The target is the hydrogenase maturation factor HypA from Corynebacterium.

Target sequence: MHEVALSHQLASAVQRASGGRTVLSVHLEIGALRQVVPESLEYAWGFVTKGSTMEHSDLKIDWVPAKIKCSNGHQRTLDPNEYLDVRCYECDAPTSVIAGEEFAVVDIDVTSDN

Starting antibody Fv, with heavy (HC) and light (LC) chains each numbered sequentially: VH: QVQLVQSGAEVKKPGASVKVSCKASGYTFTGYAINWVRQAPGQGLEWMGEILPEIGYAYYDEKFQGRVTMTRDTSISTAYMELSRLRSDDTAVYYCARPDELSEGDFAYWGQGTTVTVSS VL: DIQMTQSPSFLSASVGDRVTITCRASQSITSSLAWYQQKPEKAPKRLIYKASTLQSGVPSRFSGSGSGTEFTLTISSLQPEDFATYYCQQAYSLPWTFGQGTKLEIK

The two are predicted to dock like this:
């Protein structure tokens, strides 16, 4: 369900970028905080793209760990089970998420027109 | 000069179906999803679903699953939304809408709206 | 599904006032938020996308801010033509969802 919705969103973006050309691969960045199951996404992609110029494309996924940074510059990779109002362990300053929320097409490989 | 031009107003009885069309021009029709949003009198905006015109795949909001069908005819650049088993609370203005290249998932372009009235 | 909650539902203000409308998401949507203006019997018009980017042709008195779960739309000096209903909408994940709307009345 979640992965079908994400695959639909992906297909919309890839369709626009490809201009109707046959898509060989889709290079993605996906953050850990998106909570995506890789095998479910691959299955959903095949389902959503069936019969299209994207049907036989490979998903090449760069997984991005969740990271926070405090106002004093200290950084830490988050365990997904601990995401909630996290303060810096070194200085107790407030933190913000600096990585792990990505869901973007980095590039695509297409053929010349068939 | 992207335009989305919708079919005219409809009056229907409960239990009937309605099919609203949305004719697109000024861009490559298959390049953008077509979304359907409705608004009952005096109420807010309610997203119904979207269709990917190249492949014809539609994703529906759960609320309309089983009653709504979204289709398209790429040869005439037209999207369709059909709502079945109409009831009085389906009375609304129905809009088609499309994103632009700058932002996914929100809508830069809207049709003029189609009023559907469901009454006995 | 991501639920969007606007406040206030109703706002009355005078020409020249600074007006702020807030929108809260039930989970983080990063900056994937749009604002729309809708006048009576008209389709919505997108004012802002990606939380803070002003749509071309929209007056500079409109601005947006926020990320994560809390967002604001600000009109810096209210004009008579700004009488309308305003909606936020998350563009982070399907299904797309709207706030319930804020009706702005100008005195």

All structures and binding outcomes here are predictions drawn from modelled interfaces, not measurements.

## Variant 1: HC L52T, LC S28R, LC W96N

Against HypA, the form with HC L52T, LC S28R and LC W96N is predicted to perform far worse than the parent sequence. In the parent, HC Leu52 rests against target His8, Ala11 and Ser12, LC Ser28 hydrogen-bonds to target Glu101, and LC Trp96 lies on target Gln9. The variant cannot be placed reliably. Shrinking two hydrophobic side chains may cost packing, but no single mutation can be blamed.

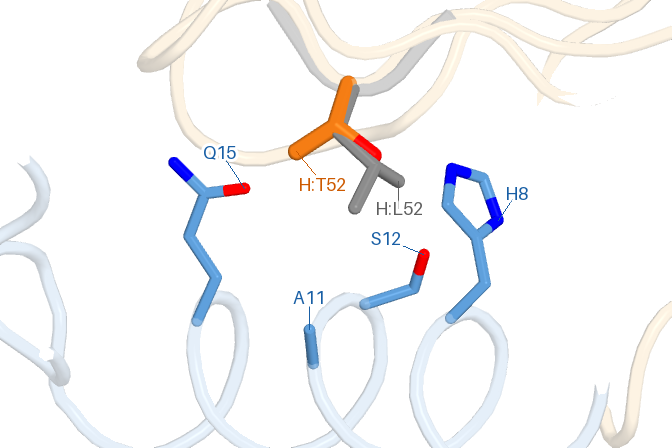
HC L52T, with the old side chain in gray, the new one in orange, and target His8, Ala11, Ser12 and Gln15 in blue. In every panel, a dashed line is a polar contact in that particular model; a bond that most other predictions lack is treated as absent in the text.

## Variant 2: HC G31D

With HC G31D in place, the modelled binder falls far short of the parent sequence. HC Gly31 only grazes target Gln15 and Arg16. An aspartate might seem a natural partner for that arginine, but no dependable binding geometry emerges. The loop may need glycine's small size or backbone freedom.

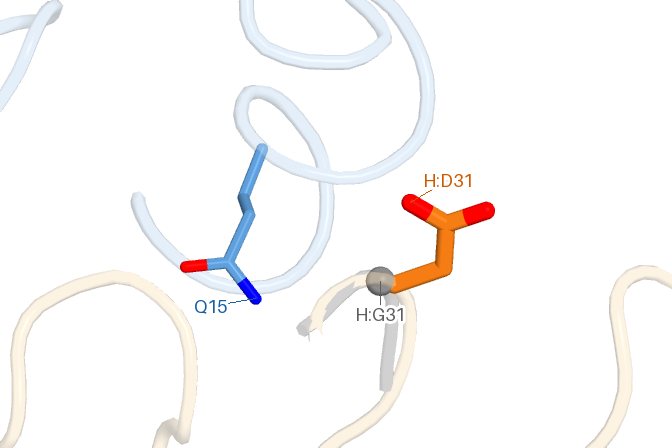
HC G31D, overlaid on the parent pose beside target Gln15.

## Variant 3: HC T30S, HC A33L, LC S93Y

When you put HC T30S, HC A33L and LC S93Y into the binder, predicted affinity falls sharply. The parent's HC Thr30 hydrogen-bonds through its backbone to target Gln15, while HC Ala33 and LC Ser93 just reach target Ser12 and Gln9, respectively. Serine could keep a backbone bond, so crowding by leucine or tyrosine is plausible, although the new contacts are too uncertain to tell.

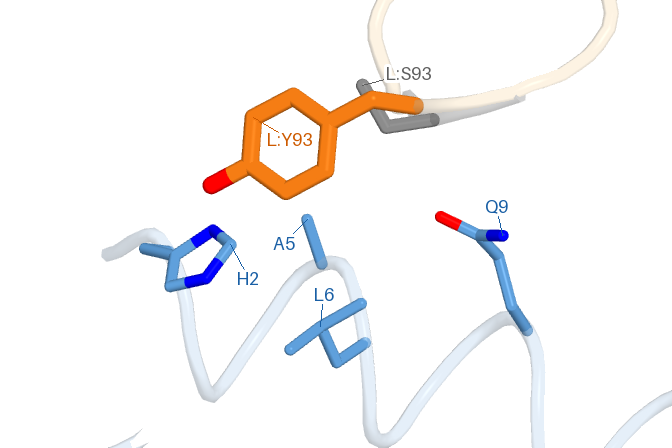
LC S93Y on the parent pose, with target His2, Ala5, Leu6 and Gln9.

## Variant 4: HC Y57V

In the modelled complex, HC Y57V is a strongly affinity-reducing change. HC Tyr57 lies against target His8, Phe47 and Val48, a largely aromatic and nonpolar patch. The variant has no clear placement, and valine is probably too short to span that surface.

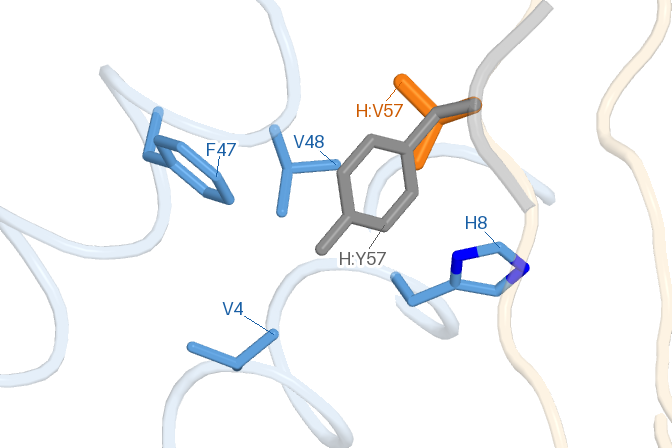
HC Y57V on the parent pose, with target Val4, His8, Phe47 and Val48.

## Variant 5: HC G31W

The model says HC G31W weakens the interface. Glycine's light touch on target Gln15 and Arg16 gives way to an uncertain arrangement. This again suggests a preference for glycine, though bulk alone cannot explain it, since tryptophan costs less than aspartate.

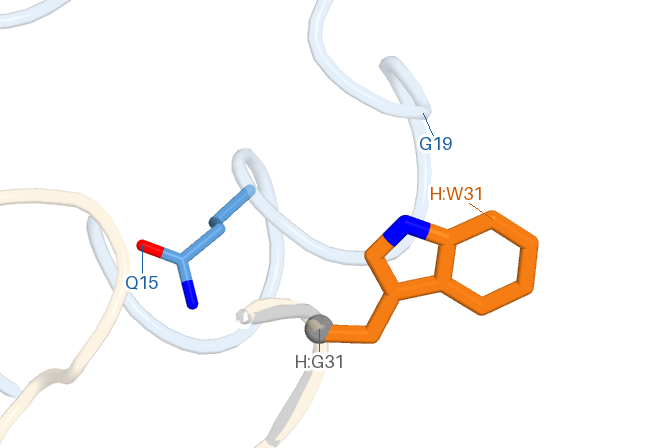
HC G31W on the parent pose, near target Gln15 and Gly19.

## Variant 6: LC S93E

Against HypA, the LC S93E form is predicted to perform far better than the parent sequence. Where serine hardly reaches target Gln9, glutamate hydrogen-bonds to target His2 and lies along target Leu6. Its length seems to suit the site, offering methylenes to the leucine and a carboxylate to the histidine. Elsewhere, HC Ile55 trades contact with target Val48 for target Met54. This variant becomes the parent sequence.

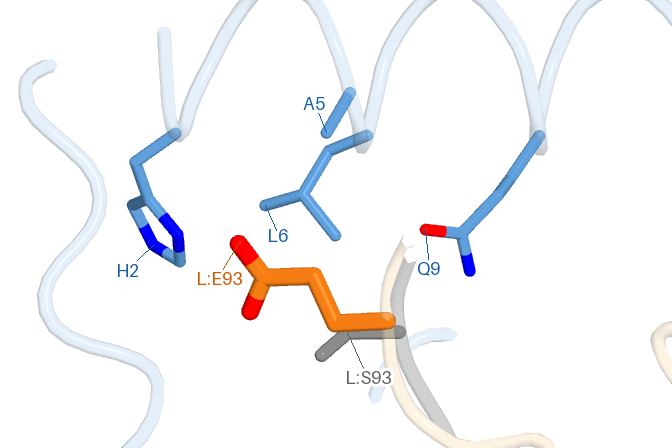
LC S93E with target His2, Ala5, Leu6 and Gln9.

## Variant 7: LC E93Y

With LC E93Y in place, the binder is predicted to underperform the parent sequence by a wide margin. The glutamate that engages target His2 and Leu6 is gone, and the model settles on no trustworthy arrangement. A rigid, neutral ring apparently cannot stand in for the flexible acid.

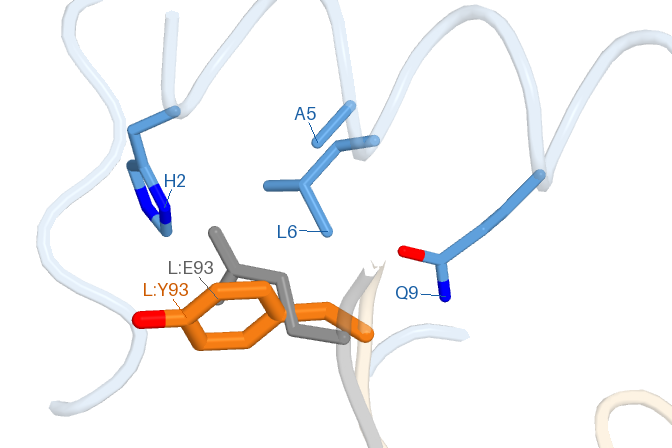
LC E93Y overlaid on the parent pose, with target His2, Ala5, Leu6 and Gln9.

## Variant 8: HC L52V, LC Y92D, LC L94Y

When you introduce HC L52V, LC Y92D and LC L94Y, computed affinity drops steeply. In the parent, LC Tyr92 both leans on and hydrogen-bonds to target Arg34, LC Leu94 fits among target Ala5, His8 and Gln9, and HC Leu52 meets the same helix. The new contacts are unresolved. Losing the ring beside the arginine, or changing either leucine's shape, could spoil the fit.

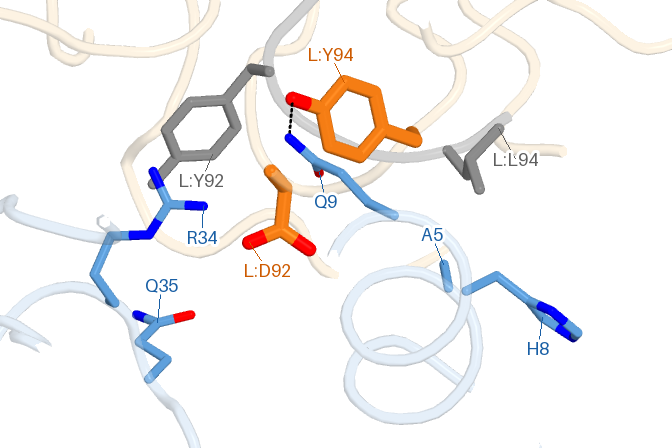
LC L94Y and LC Y92D with target Ala5, His8, Gln9, Arg34 and Gln35.

## Variant 9: HC L52Q, LC E93T, LC W96Q

For the modelled complex, combining HC L52Q, LC E93T and LC W96Q greatly reduces affinity. Polar glutamines replace hydrophobic side chains that cover target His8, Gln9, Ala11 and Ser12, and threonine likely lacks glutamate's reach toward target His2. Any of these could matter, and there is no reliable structure to decide from.

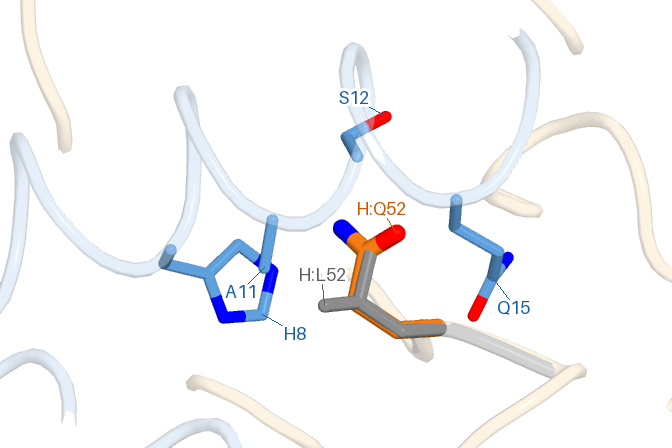
HC L52Q on the parent pose, with target His8, Ala11, Ser12 and Gln15.

## Variant 10: HC G31Y, LC T30N, LC E93G

The model says HC G31Y, LC T30N and LC E93G together weaken the interface severely, leaving the binder's position in doubt. LC Gly93 has no side chain to offer target His2 or Leu6, and the threonine that meets target Glu101 is replaced. HC Tyr31 also adds a ring near target Gln15 and Arg16, where other replacements for glycine fare poorly.

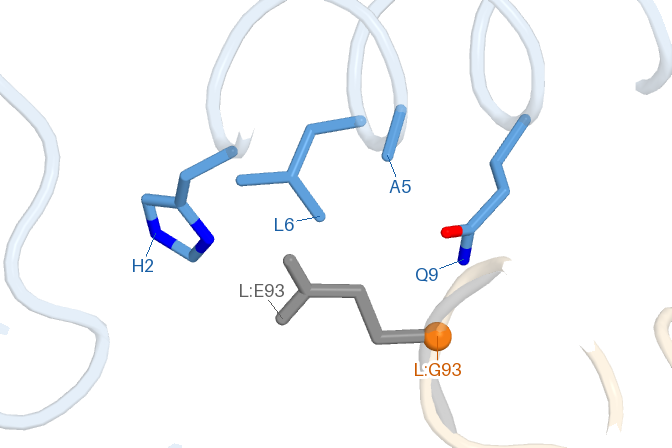
LC E93G on the parent pose, with target His2, Ala5, Leu6 and Gln9.

## Variant 11: HC Y59R

Against HypA, the HC Y59R form is expected to perform far worse than the parent sequence. HC Tyr59 covers target Val4, Ala5 and His8. Arginine's contacts cannot be assigned with confidence, but a flexible, charged side chain is probably a poor match for this mostly nonpolar helix face.

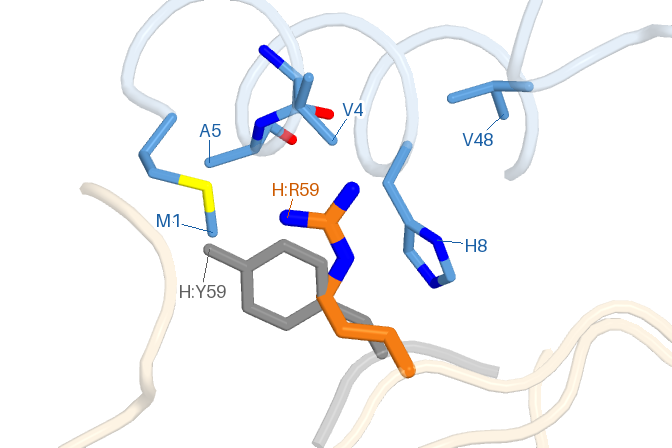
HC Y59R on the parent pose, with target Met1, Val4, Ala5, His8 and Val48.

## Variant 12: HC G31A, LC Y92L, LC L94T

With HC G31A, LC Y92L and LC L94T in place, the modelled binder trails far behind the parent sequence and has no well-defined placement. LC Leu92 cannot reproduce tyrosine's side-chain hydrogen bonding near target Arg34, and LC Thr94 offers less nonpolar surface to target Ala5, His8 and Gln9. Both positions also hold target Gln9 through their backbones in the parent. The effect of HC Ala31 cannot be separated out.

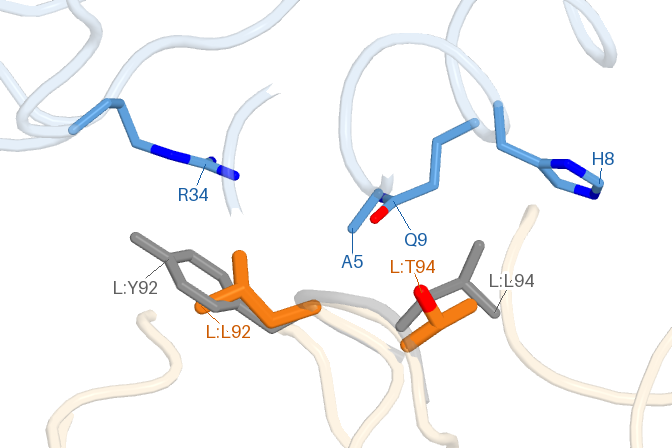
LC L94T and LC Y92L on the parent pose, with target Ala5, His8, Gln9 and Arg34.

## Variant 13: HC E54D, HC I55S, HC E104D

When you put HC E54D, HC I55S and HC E104D into the binder, predicted affinity rises. HC Asp54 keeps glutamate's contact with target Gln15, adds target Ser52, and hydrogen-bonds to both the backbone and side chain of target Thr53. HC Ser55 gives up isoleucine's packing against target Ser52 and Met54, instead hydrogen-bonding to the target Val48 backbone and touching target Thr49. HC Tyr57 also gains target Val4.

Meanwhile, HC Asp104 loses glutamate's salt bridge to target Arg16. The short polar residues in CDR-H2 may fit the target's helix end and adjoining loop well enough to outweigh that loss, though no mutation is tested alone. All three join LC S93E in the parent sequence.

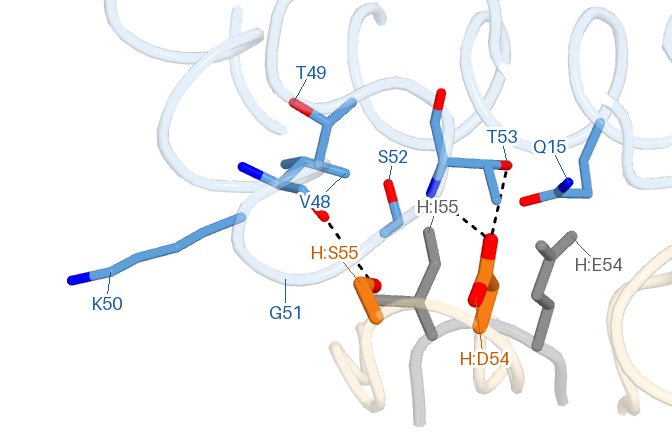
HC I55S and HC E54D with target Gln15 and Val48 through Thr53.

## Variant 14: HC Y32R, HC D104N, LC S28T

In the computed complex, HC Y32R with HC D104N and LC S28T is an affinity-reducing change. HC Arg32 still contacts target Arg16, but now brings like charges together. HC D104N removes a nearby negative charge and shifts a faint contact from that arginine to target Ala13. LC Thr28 loses serine's hydrogen bond to target Glu101, and LC Glu93 slips off target Leu6. Repulsion and lost contacts may both contribute.

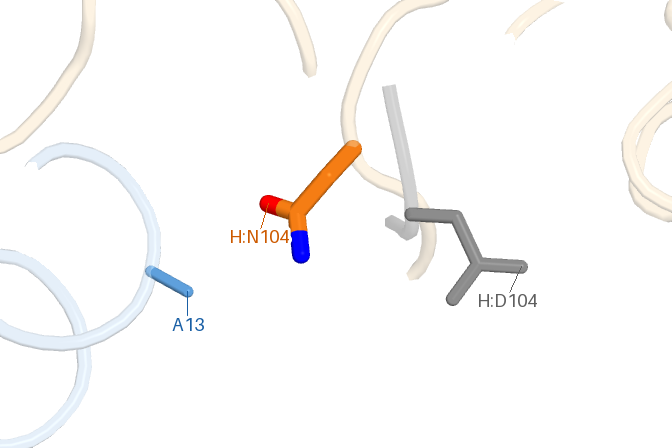
HC D104N beside target Ala13.

## Variant 15: HC Y32I, HC Y59M, LC Y92H

The model says HC Y32I, HC Y59M and LC Y92H weaken the interface. Each keeps its tyrosine's target partners: Arg16 for HC Ile32; Val4, Ala5 and His8 for HC Met59; and Gln9 and Arg34 for LC His92. These contacts do not explain the decline. However, LC Glu93 loses its hold on target His2 and Leu6, suggesting an indirect cost.

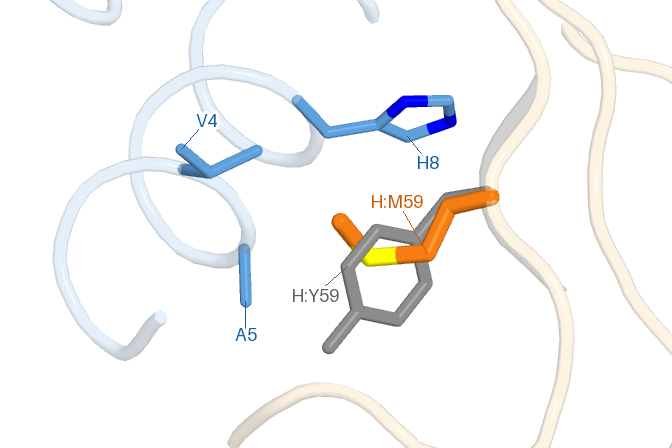
HC Y59M with target Val4, Ala5 and His8.

## Variant 16: HC D100H

Against HypA, the HC D100H form is predicted to perform about on a par with the parent sequence. Aspartate and histidine each only brush target Arg16, which may be why the change in charge matters little. The parent keeps HC Asp100.

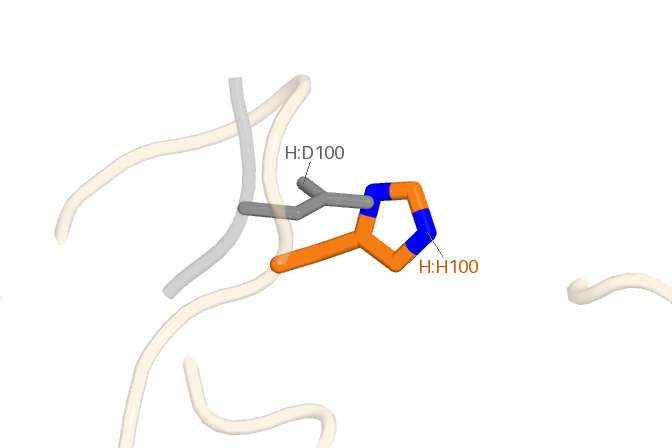
HC D100H, with no target residue near enough to be drawn.

## What the predictions favor

The best design is variant 13, carrying LC S93E, HC E54D, HC I55S and HC E104D. It is predicted to bind far better than the start, with moderate confidence in the modelled interface.

Final sequence: VH: QVQLVQSGAEVKKPGASVKVSCKASGYTFTGYAINWVRQAPGQGLEWMGEILPDSGYAYYDEKFQGRVTMTRDTSISTAYMELSRLRSDDTAVYYCARPDELSDGDFAYWGQGTTVTVSS VL: DIQMTQSPSFLSASVGDRVTITCRASQSITSSLAWYQQKPEKAPKRLIYKASTLQSGVPSRFSGSGSGTEFTLTISSLQPEDFATYYCQQAYELPWTFGQGTKLEIK

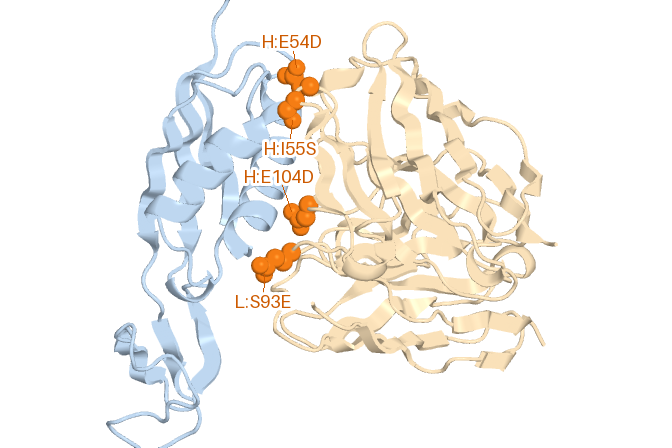
The whole final complex, with HypA in pale blue, the binder in pale orange, and side chains that differ from the start as orange spheres.

The predictions favor aromatic and nonpolar cover for HypA's N-terminal helix, supplied by HC Leu52, HC Tyr57, HC Tyr59, LC Leu94 and LC Trp96. Single mutations support the two tyrosines, while evidence for the rest comes from combinations.

Around this core, they favor polar side chains of suitable length: a long acid at LC 93 for target His2 and Leu6, and, as tested jointly, short hydrogen-bonding residues at HC 54 and 55 for target Val48 through Thr53. The best design also retains hydrogen bonds from HC Glu50 to target His8, LC Tyr92 to target Arg34, and LC Ser28 to target Glu101. Glycine is preferred at HC 31, whose backbone bonds to that of target Arg16 in the final model. The salt bridge to that arginine appears dispensable, at least alongside the CDR-H2 changes.

The predictions argue against shrinking HC Tyr57, putting a positive charge at HC 59, or replacing HC Gly31 or LC Glu93. Less directly, they also disfavor polar substitutes in the hydrophobic core and an arginine facing target Arg16.